# Nanobody design against sulfurtransferase TusE

Target, bacterial sulfurtransferase TusE: MAQLKVGDFSLDLDEDGFIQQPEKWDKNVALALAETEGVNELSEKHWKLVNYLREYYQKFGVAPMIRKVCKDTNMKLNEIYELFPSGPAKGACKVAGLPKPTGCV

Starting nanobody, numbered sequentially along the chain: EVQLVESGGGVVQPGGSLRLSCAASGSVGSIDAMAWYRQAPGKQRELVALIDDDDDIFSADSVKGRFTISRVNAKDTVYLQMNSLRPEDTALYYCYMYYEYGGRRYAYWGQGTLVTVSS

This is the structural model for those sequences.
């Protein structure tokens, strides 16, 4: 199992790069995950999306579908891919520390 | 079953042009995004250009002004017009389509079409 190094500690990653200890997610874990996706900084827009995803997941126990994300964040889908080039599921949800979204085929 | 069928790759000289096309075979839902990614040897795959279902576009800075993504109104075909090609554009180009249906997320990738830019 691959490892994500965050300062003095490490977290386990699955084969797609999702953290396996979601309770240990914090700002530093998010930055480390973003680097694995070629995202070197998390701008205000990046954080808006990450925070939205985490709040939605805490409330409903699932990751939101992309049209709901776009509507609630007032972002277009092309902007989400610009922020996270691996897309809403394997990019944004990963950095947000969510489990790999169900139904990814 | 959805398969993406790419065409249009090849060998061109610097400054030349190519047009890539990609069509989905099989039944797809309403496609939310269509894109081209590329991967050069020894490098990570990178997003080159994306067009969403509102026809809003993203293009990587490295290709802006040279590459244009477009789609047919029927939503199942995406093109990448590549002009002013440079040796650093040499890569395997992958078609990508993303949509959501019935609570599921579908991300489909083509097998790739090779673009080689050399003298």
């Amino acid at each position: 199992m691959a490892q994500l190094k965050v300062g003095d500690f490490s977290l386990d990653l699955d084969e797609d790069g999702f953290i396996q200890q979601p309770e240990k997610w914090d700002k530093n874990v998010a930055l480390a995950l973003a680097e694995t996706e070629g995202v070197n900084e998390l701008s205000e827009k990046h954080w808006k999306l990450v925070n939205y995803l985490r709040e939605y997941y805490q409330k409903f126990g699932v990751a939101p579908m992309i049209r709901k994300v776009c509507k609630d964040t007032n972002m277009k889908l092309n902007e989400i891919y610009e922020l996270f080039p691996s897309g809403p599921a394997k990019g944004a949800c990963k950095v947000a520390g969510l489990p790999k979204p169900t139904g990814c085929v | 079953e959805v398969q993406l069928v790419e065409s249009g790759g090849g060998v061109v000289q610097p400054g030349g042009s190519l047009r890539l096309s990609c069509a989905a075979s099989g039944s797809v839902g309403s496609i939310d995004a269509m894109a081209w990614y590329r991967q050069a040897p020894g490098k990570q795959r990178e997003l080159v250009a994306l067009i969403d279902d509102d026809d809003d576009i993203f293009s990587a800075d490295s290709v802006k002004g040279r590459f244009t993504i477009s789609r047919v109104n029927a939503k199942d075909t995406v093109y990448l017009q590549m002009n002013s090609l440079r040796p650093e554009d040499t890569a395997l180009y992958y078609c990508y389509m993303y949509y959501e249906y019935g609570g599921r997320r579908y991300a489909y990738w083509g097998q790739g079409t090779l673009v080689t830019v050399s003298s």

Nothing here has been tested at the bench, and all structures and binding effects are computed.

Step 1. Changing the binder's CDR3 arginine 105 to tryptophan makes predicted affinity fall sharply. Arg105 hydrogen-bonds to the backbone of target Ala63, Pro64 and Thr102 and lies against Met65, Pro101 and Cys104. The variant has no reliable bound arrangement. A broad, rigid ring probably cannot fit where the flexible arginine threads.

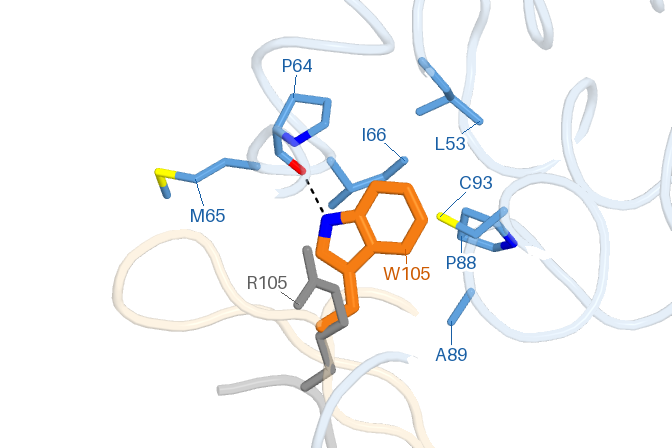
Arginine 105 to tryptophan near target Pro64, Met65 and Ile66, with the old side chain gray, the new one orange and target residues blue. Throughout, dashed lines are the polar contacts of just the one model drawn; the text follows the consensus of the predictions, so the two can differ.

Step 2. Aspartate 32 to histidine in CDR1, together with aspartate 52 to asparagine in CDR2, is predicted to impair binding severely. In the parent, the best design so far, Asp32 forms a salt bridge with target Arg67, while Asp52 rests on Leu77 and hydrogen-bonds to the Asn78 backbone. The model cannot place the variant with confidence. Losing the charge opposite Arg67 is a plausible cause, but the two effects cannot be separated.

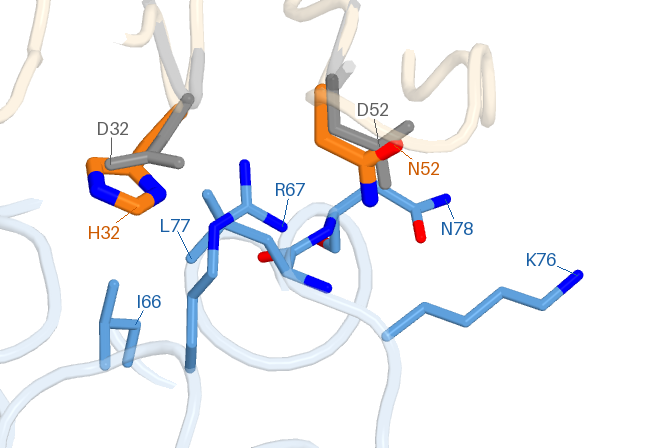
Aspartate 32 to histidine and aspartate 52 to asparagine, overlaid on the parent's pose, near target Arg67, Leu77 and Asn78.

Step 3. Aspartate 32 to glycine with aspartate 52 to glycine gives a much poorer predicted binder. Again no dependable complex emerges. Glycine offers no charge to target Arg67 and no side chain to Leu77, and it may loosen both loops. Either substitution could be responsible.

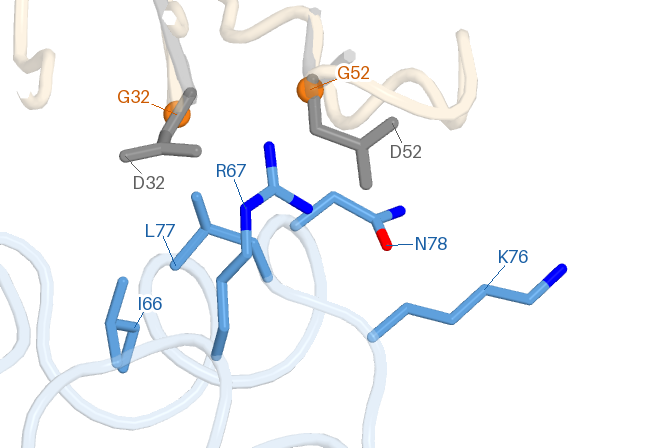
Aspartates 32 and 52 to glycine, overlaid on the parent's pose, near target Arg67, Leu77 and Asn78.

Step 4. With CDR2 isoleucine 57 changed to valine, predicted binding is essentially unchanged. Both residues hydrogen-bond to target Asn78 through their backbone, so a slightly shorter branched side chain apparently serves equally well. The parent keeps Ile57.

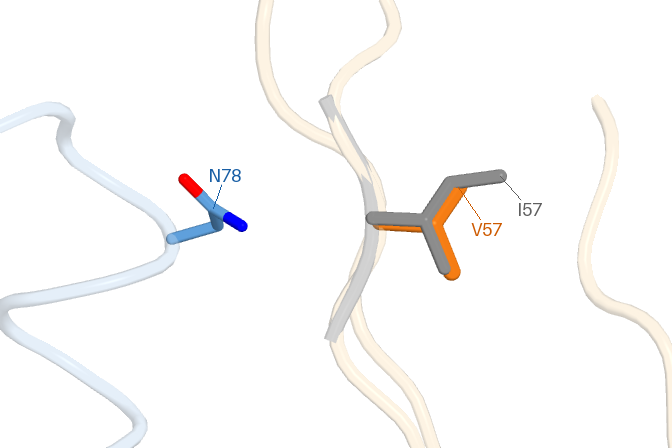
Isoleucine 57 to valine beside target Asn78.

Step 5. CDR2 aspartate 53 to proline leaves predicted affinity about where it was. Proline gives up the salt bridge to target Arg67 and makes no lasting contact, and binder Asp52 loses its hydrogen bond to the Asn78 backbone. Both interactions appear dispensable, the first perhaps because binder Asp32 also pairs with Arg67. The substitution is not kept.

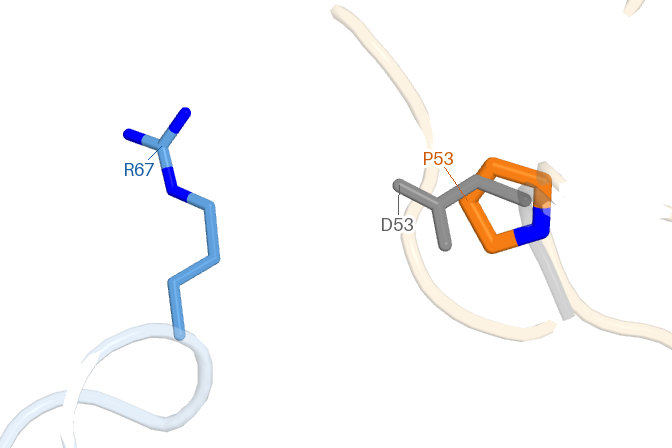
Aspartate 53 to proline near target Arg67.

Step 6. Replacing CDR3 glutamate 100 with methionine is computed to be highly unfavorable. Glu100 lies against target Met65 and Ile66 and hydrogen-bonds to the Ile66 backbone, whereas the variant finds no convincing placement. Methionine has a similar reach but is a poor hydrogen-bond acceptor, which suggests that the polar tip matters here.

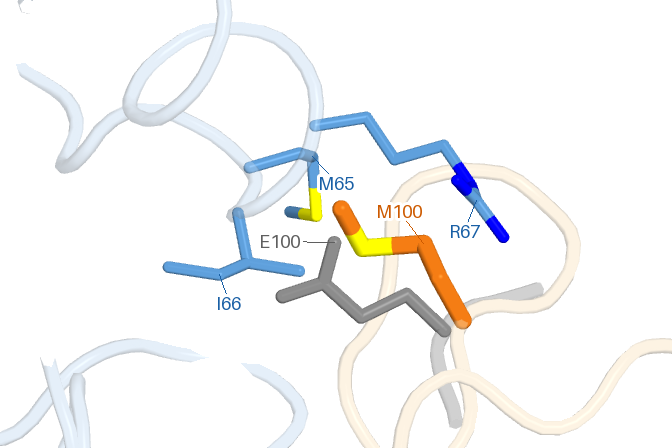
Glutamate 100 to methionine, overlaid on the parent's pose, near target Met65, Ile66 and Arg67.

Step 7. When CDR3 glycine 103 becomes alanine, predicted affinity rises. The glycine only grazes target Met65, and the alanine lightly touches Met65, Thr102 and the target's own Gly103. Such faint contacts do not explain the gain, though the methyl group may steady the loop. This variant becomes the parent.

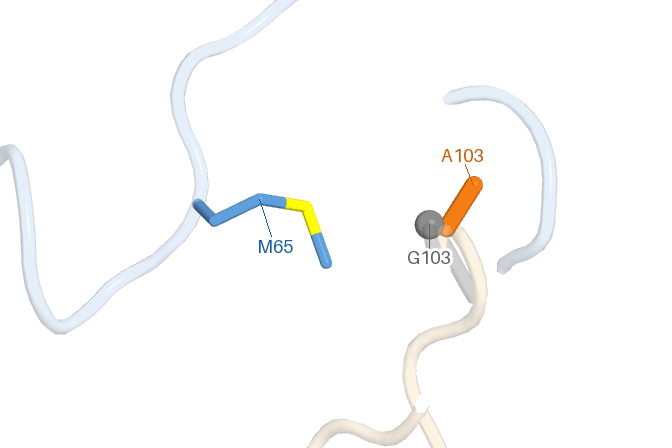
Binder glycine 103 to alanine beside target Met65.

Step 8. Serine 30 to arginine in CDR1, combined with arginine 105 to alanine, has no appreciable effect on predicted binding. Ser30 has no persistent contact, and Arg30 brings a positive charge close to target Arg67. Ala105 loses the arginine's hydrogen bonds and packing and merely brushes target Thr102 through Val105. The long side chain thus seems dispensable, pointing to tryptophan's bulk as the problem in step 1. Neither substitution is adopted at this step.

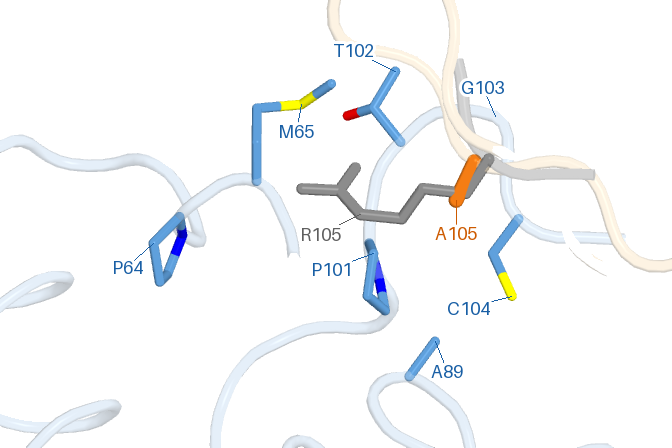
Arginine 105 to alanine near target Pro64, Met65 and the stretch from Pro101 to Cys104.

Step 9. Arginine 104 to glycine with arginine 105 to alanine, both in CDR3, is predicted to improve binding. Arg104 rested on target Gly103, and its replacement makes only glancing contact there and at Thr102. However, Ala105 now forms backbone-to-backbone hydrogen bonds with target Thr102 and Cys104. Binder Ala107 pairs with the Cys104 backbone too, and binder Tyr106 settles onto target Gly103 and Cys104.

Smaller residues seem to let CDR3 lie along the target's C-terminal tail like a neighboring strand. Step 8 hints that Ala105 is not enough, but neither substitution is tried alone. Both are carried forward.

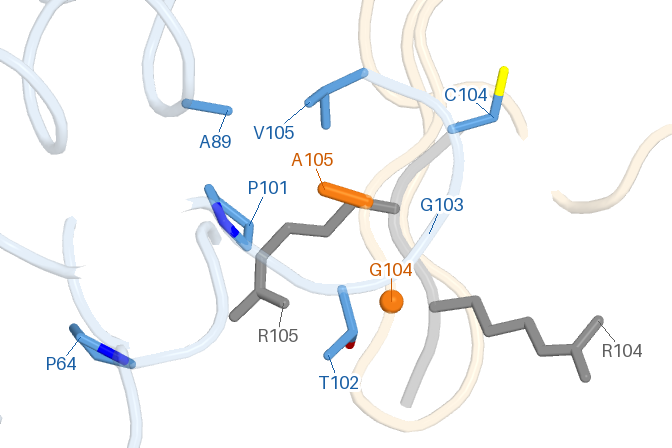
Arginine 104 to glycine and arginine 105 to alanine beside the target stretch from Pro101 to Val105.

Step 10. CDR2 aspartate 56 to leucine greatly reduces predicted binding. Asp56 forms a salt bridge with target Lys76 and sits against Lys76 and Asn78. With leucine, the modelled complex is too uncertain to interpret. A hydrocarbon side chain likely suits this polar patch badly and leaves the lysine without its partner.

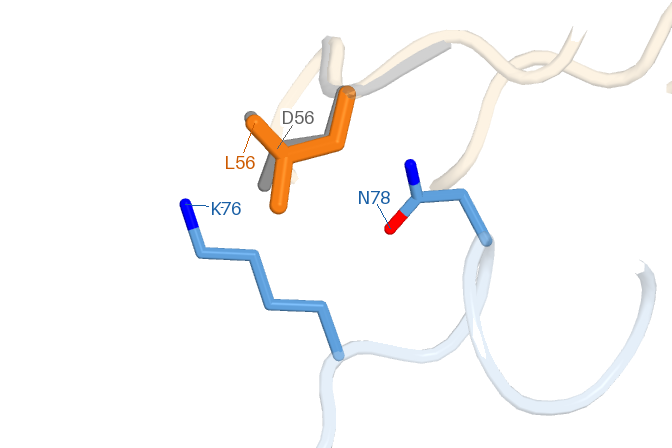
Aspartate 56 to leucine, overlaid on the parent's pose, beside target Lys76 and Asn78.

Step 11. Glycine 104 to leucine makes a far poorer predicted binder. Leucine presses on target Thr102 and Gly103, which glycine only skims. Yet binder Ala103 loses the backbone hydrogen bond it makes to Thr102 in the parent, and Tyr106 comes away from target Gly103 and Cys104. The added packing appears to come at the cost of the loop's fit, so Gly104 stays.

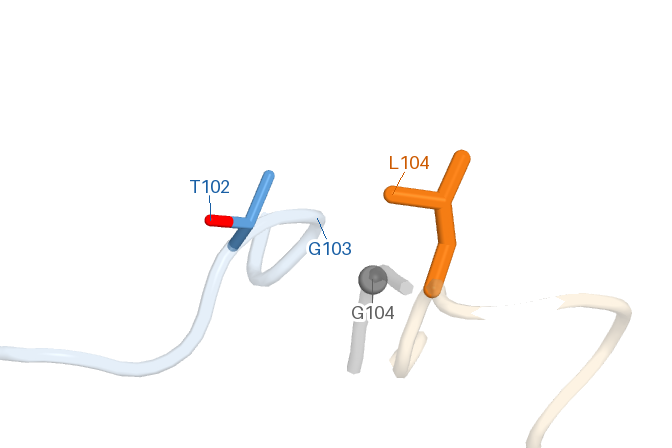
Glycine 104 to leucine beside target Thr102 and Gly103.

Step 12. Serine 30 to arginine, now on its own, is computed to be neutral. Unlike the serine, Arg30 reaches target Arg67 and lies against it. Any benefit from that contact may be offset by repulsion between like charges. The parent is retained.

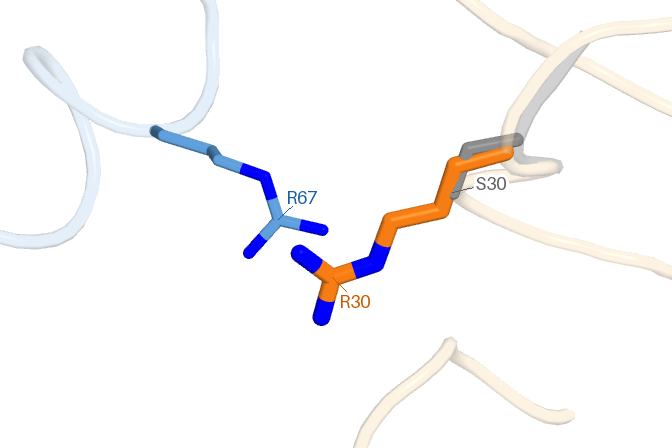
Serine 30 to arginine beside target Arg67.

Step 13. With tyrosine 96 to phenylalanine and tyrosine 98 to aspartate in CDR3, predicted affinity falls steeply. Tyr96 both hydrogen-bonds to and leans on target Tyr81, and Tyr98 covers Pro88. No trustworthy complex is obtained for the variant. Phenylalanine lacks the hydroxyl, and aspartate would put a charge against a nonpolar ring, so either or both could account for the loss.

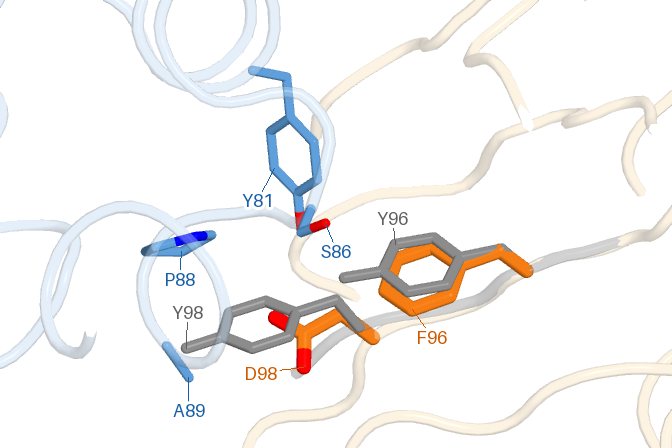
Tyrosine 96 to phenylalanine and tyrosine 98 to aspartate, overlaid on the parent's pose, near target Tyr81 and Pro88.

Step 14. Isoleucine 57 to tyrosine is predicted to impair binding heavily. The backbone hydrogen bond to target Asn78 survives, and binder Ala33 gains contact with Leu77. However, binder Asp56 no longer rests on Asn78, and in CDR3 Ala103 and Ala107 lose their backbone bonds to target Thr102 and Cys104. Since valine is tolerated, the large ring may shift how the whole nanobody sits. Ile57 remains.

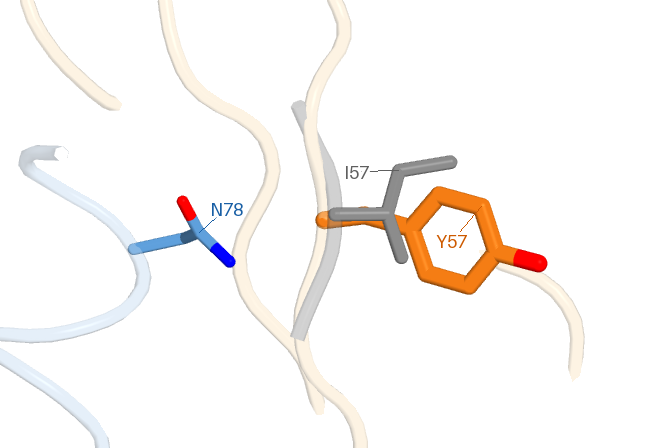
Isoleucine 57 to tyrosine beside target Asn78.

Step 15. Tyrosine 98 to leucine plus alanine 103 to threonine is computed to be strongly unfavorable. Leu98 keeps the contact with target Pro88 and adds Ile66 and Tyr81, while Thr103 loses the backbone bond to Thr102 and just grazes Met65. Binder Ala33 also leaves target Tyr81, Asp52 loses its bond to Asn78, and Ala105 its bond to Cys104. Wider hydrophobic contact apparently does not offset these losses, though they cannot be assigned to one substitution.

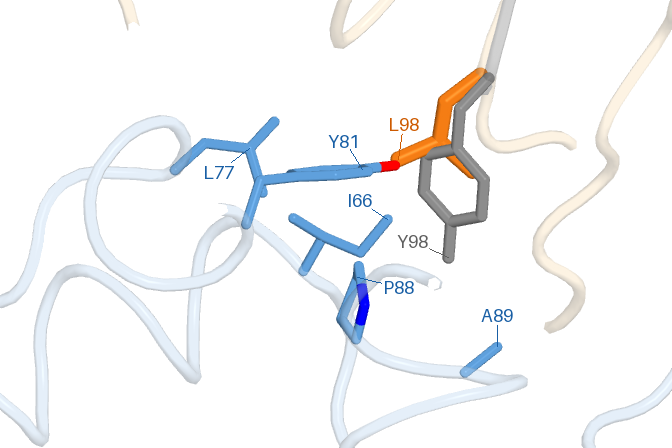
Tyrosine 98 to leucine near target Ile66, Tyr81 and Pro88.

Step 16. Predicted binding is sharply reduced by glycine 104 to glutamine. Gln104 makes only faint contact with target Met65 and Gly103. Binder Ala33 and Tyr98 gain packing on target Leu77 and Ile66, respectively, but Ala103 and Ala105 lose their backbone bonds to Thr102, and Tyr106 lifts off target Gly103. Polar and nonpolar replacements both disturb the pairing, suggesting that this loop shape depends on glycine's small size or backbone freedom.

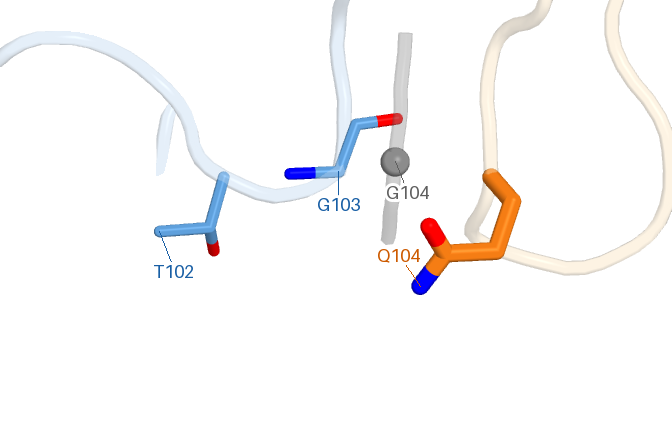
Glycine 104 to glutamine beside target Thr102 and Gly103.

Step 17. Aspartate 52 to threonine yields a better predicted binder. Threonine keeps the contact with target Leu77 and trades the hydrogen bond to the Asn78 backbone for packing against that residue. A compact, uncharged side chain with a methyl group plausibly suits the leucine's surroundings better than a carboxylate does. Position 52 therefore need not be acidic, which casts more suspicion on the loss of Asp32 in steps 2 and 3 without proving it. The variant becomes the parent.

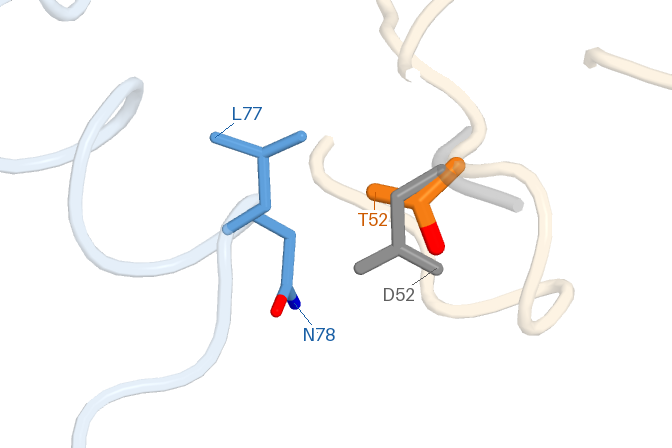
Aspartate 52 to threonine beside target Leu77 and Asn78.

Step 18. Serine 30 to arginine on this parent again leaves predicted affinity about level. Where serine makes no lasting contact, arginine only places a like charge near target Arg67, with no evident benefit. Ser30 stays.

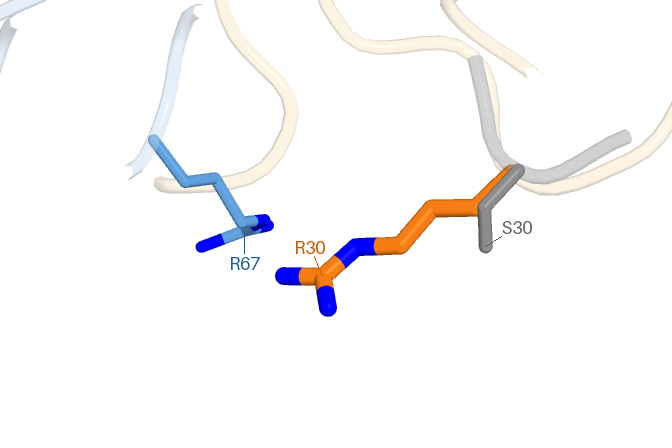
Serine 30 to arginine near target Arg67.

The best design overall is the variant from step 17, carrying Thr52, Ala103, Gly104 and Ala105. It is a far better predicted binder than the starting nanobody, and its interface is modelled with confidence.

Final nanobody: EVQLVESGGGVVQPGGSLRLSCAASGSVGSIDAMAWYRQAPGKQRELVALITDDDDIFSADSVKGRFTISRVNAKDTVYLQMNSLRPEDTALYYCYMYYEYGAGAYAYWGQGTLVTVSS

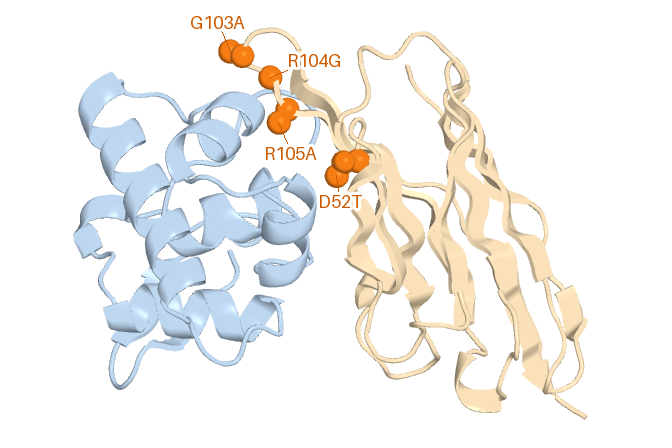
The final complex, with the target pale blue, the binder pale orange and the side chains that differ from the start as orange spheres.

Against TusE, the predictions favor acidic residues opposite the target's positive charges. Binder Asp56 pairs with Lys76, and Asp32, Asp53 and Asp54 pair with Arg67, although Asp53 appears replaceable. They also favor Glu100 as a partner for the target's Ile66 backbone, and compact, uncharged Thr52 against Leu77 and Asn78.

Around target Tyr81, Glu82, Pro85 and Pro88, the modelled interface rests on binder Ala33, Tyr37, Leu47, Leu50, Phe58, Tyr96 and Tyr98. Of these largely aromatic and nonpolar residues, only the last two were varied, and never singly. Along the target's tail, from Thr102 to Val105, the predictions favor small residues at binder positions 103 to 105, especially Gly104, so that the backbones can pair and Tyr106 and Ala107 can pack.

They disfavor large rings at 57 or 105, leucine or glutamine in place of Gly104, nonpolar replacements at 56 or 100, and giving up Asp32 and Asp52 together. Extra side-chain contact brings no predicted advantage when it comes with a loss of backbone pairing along the tail.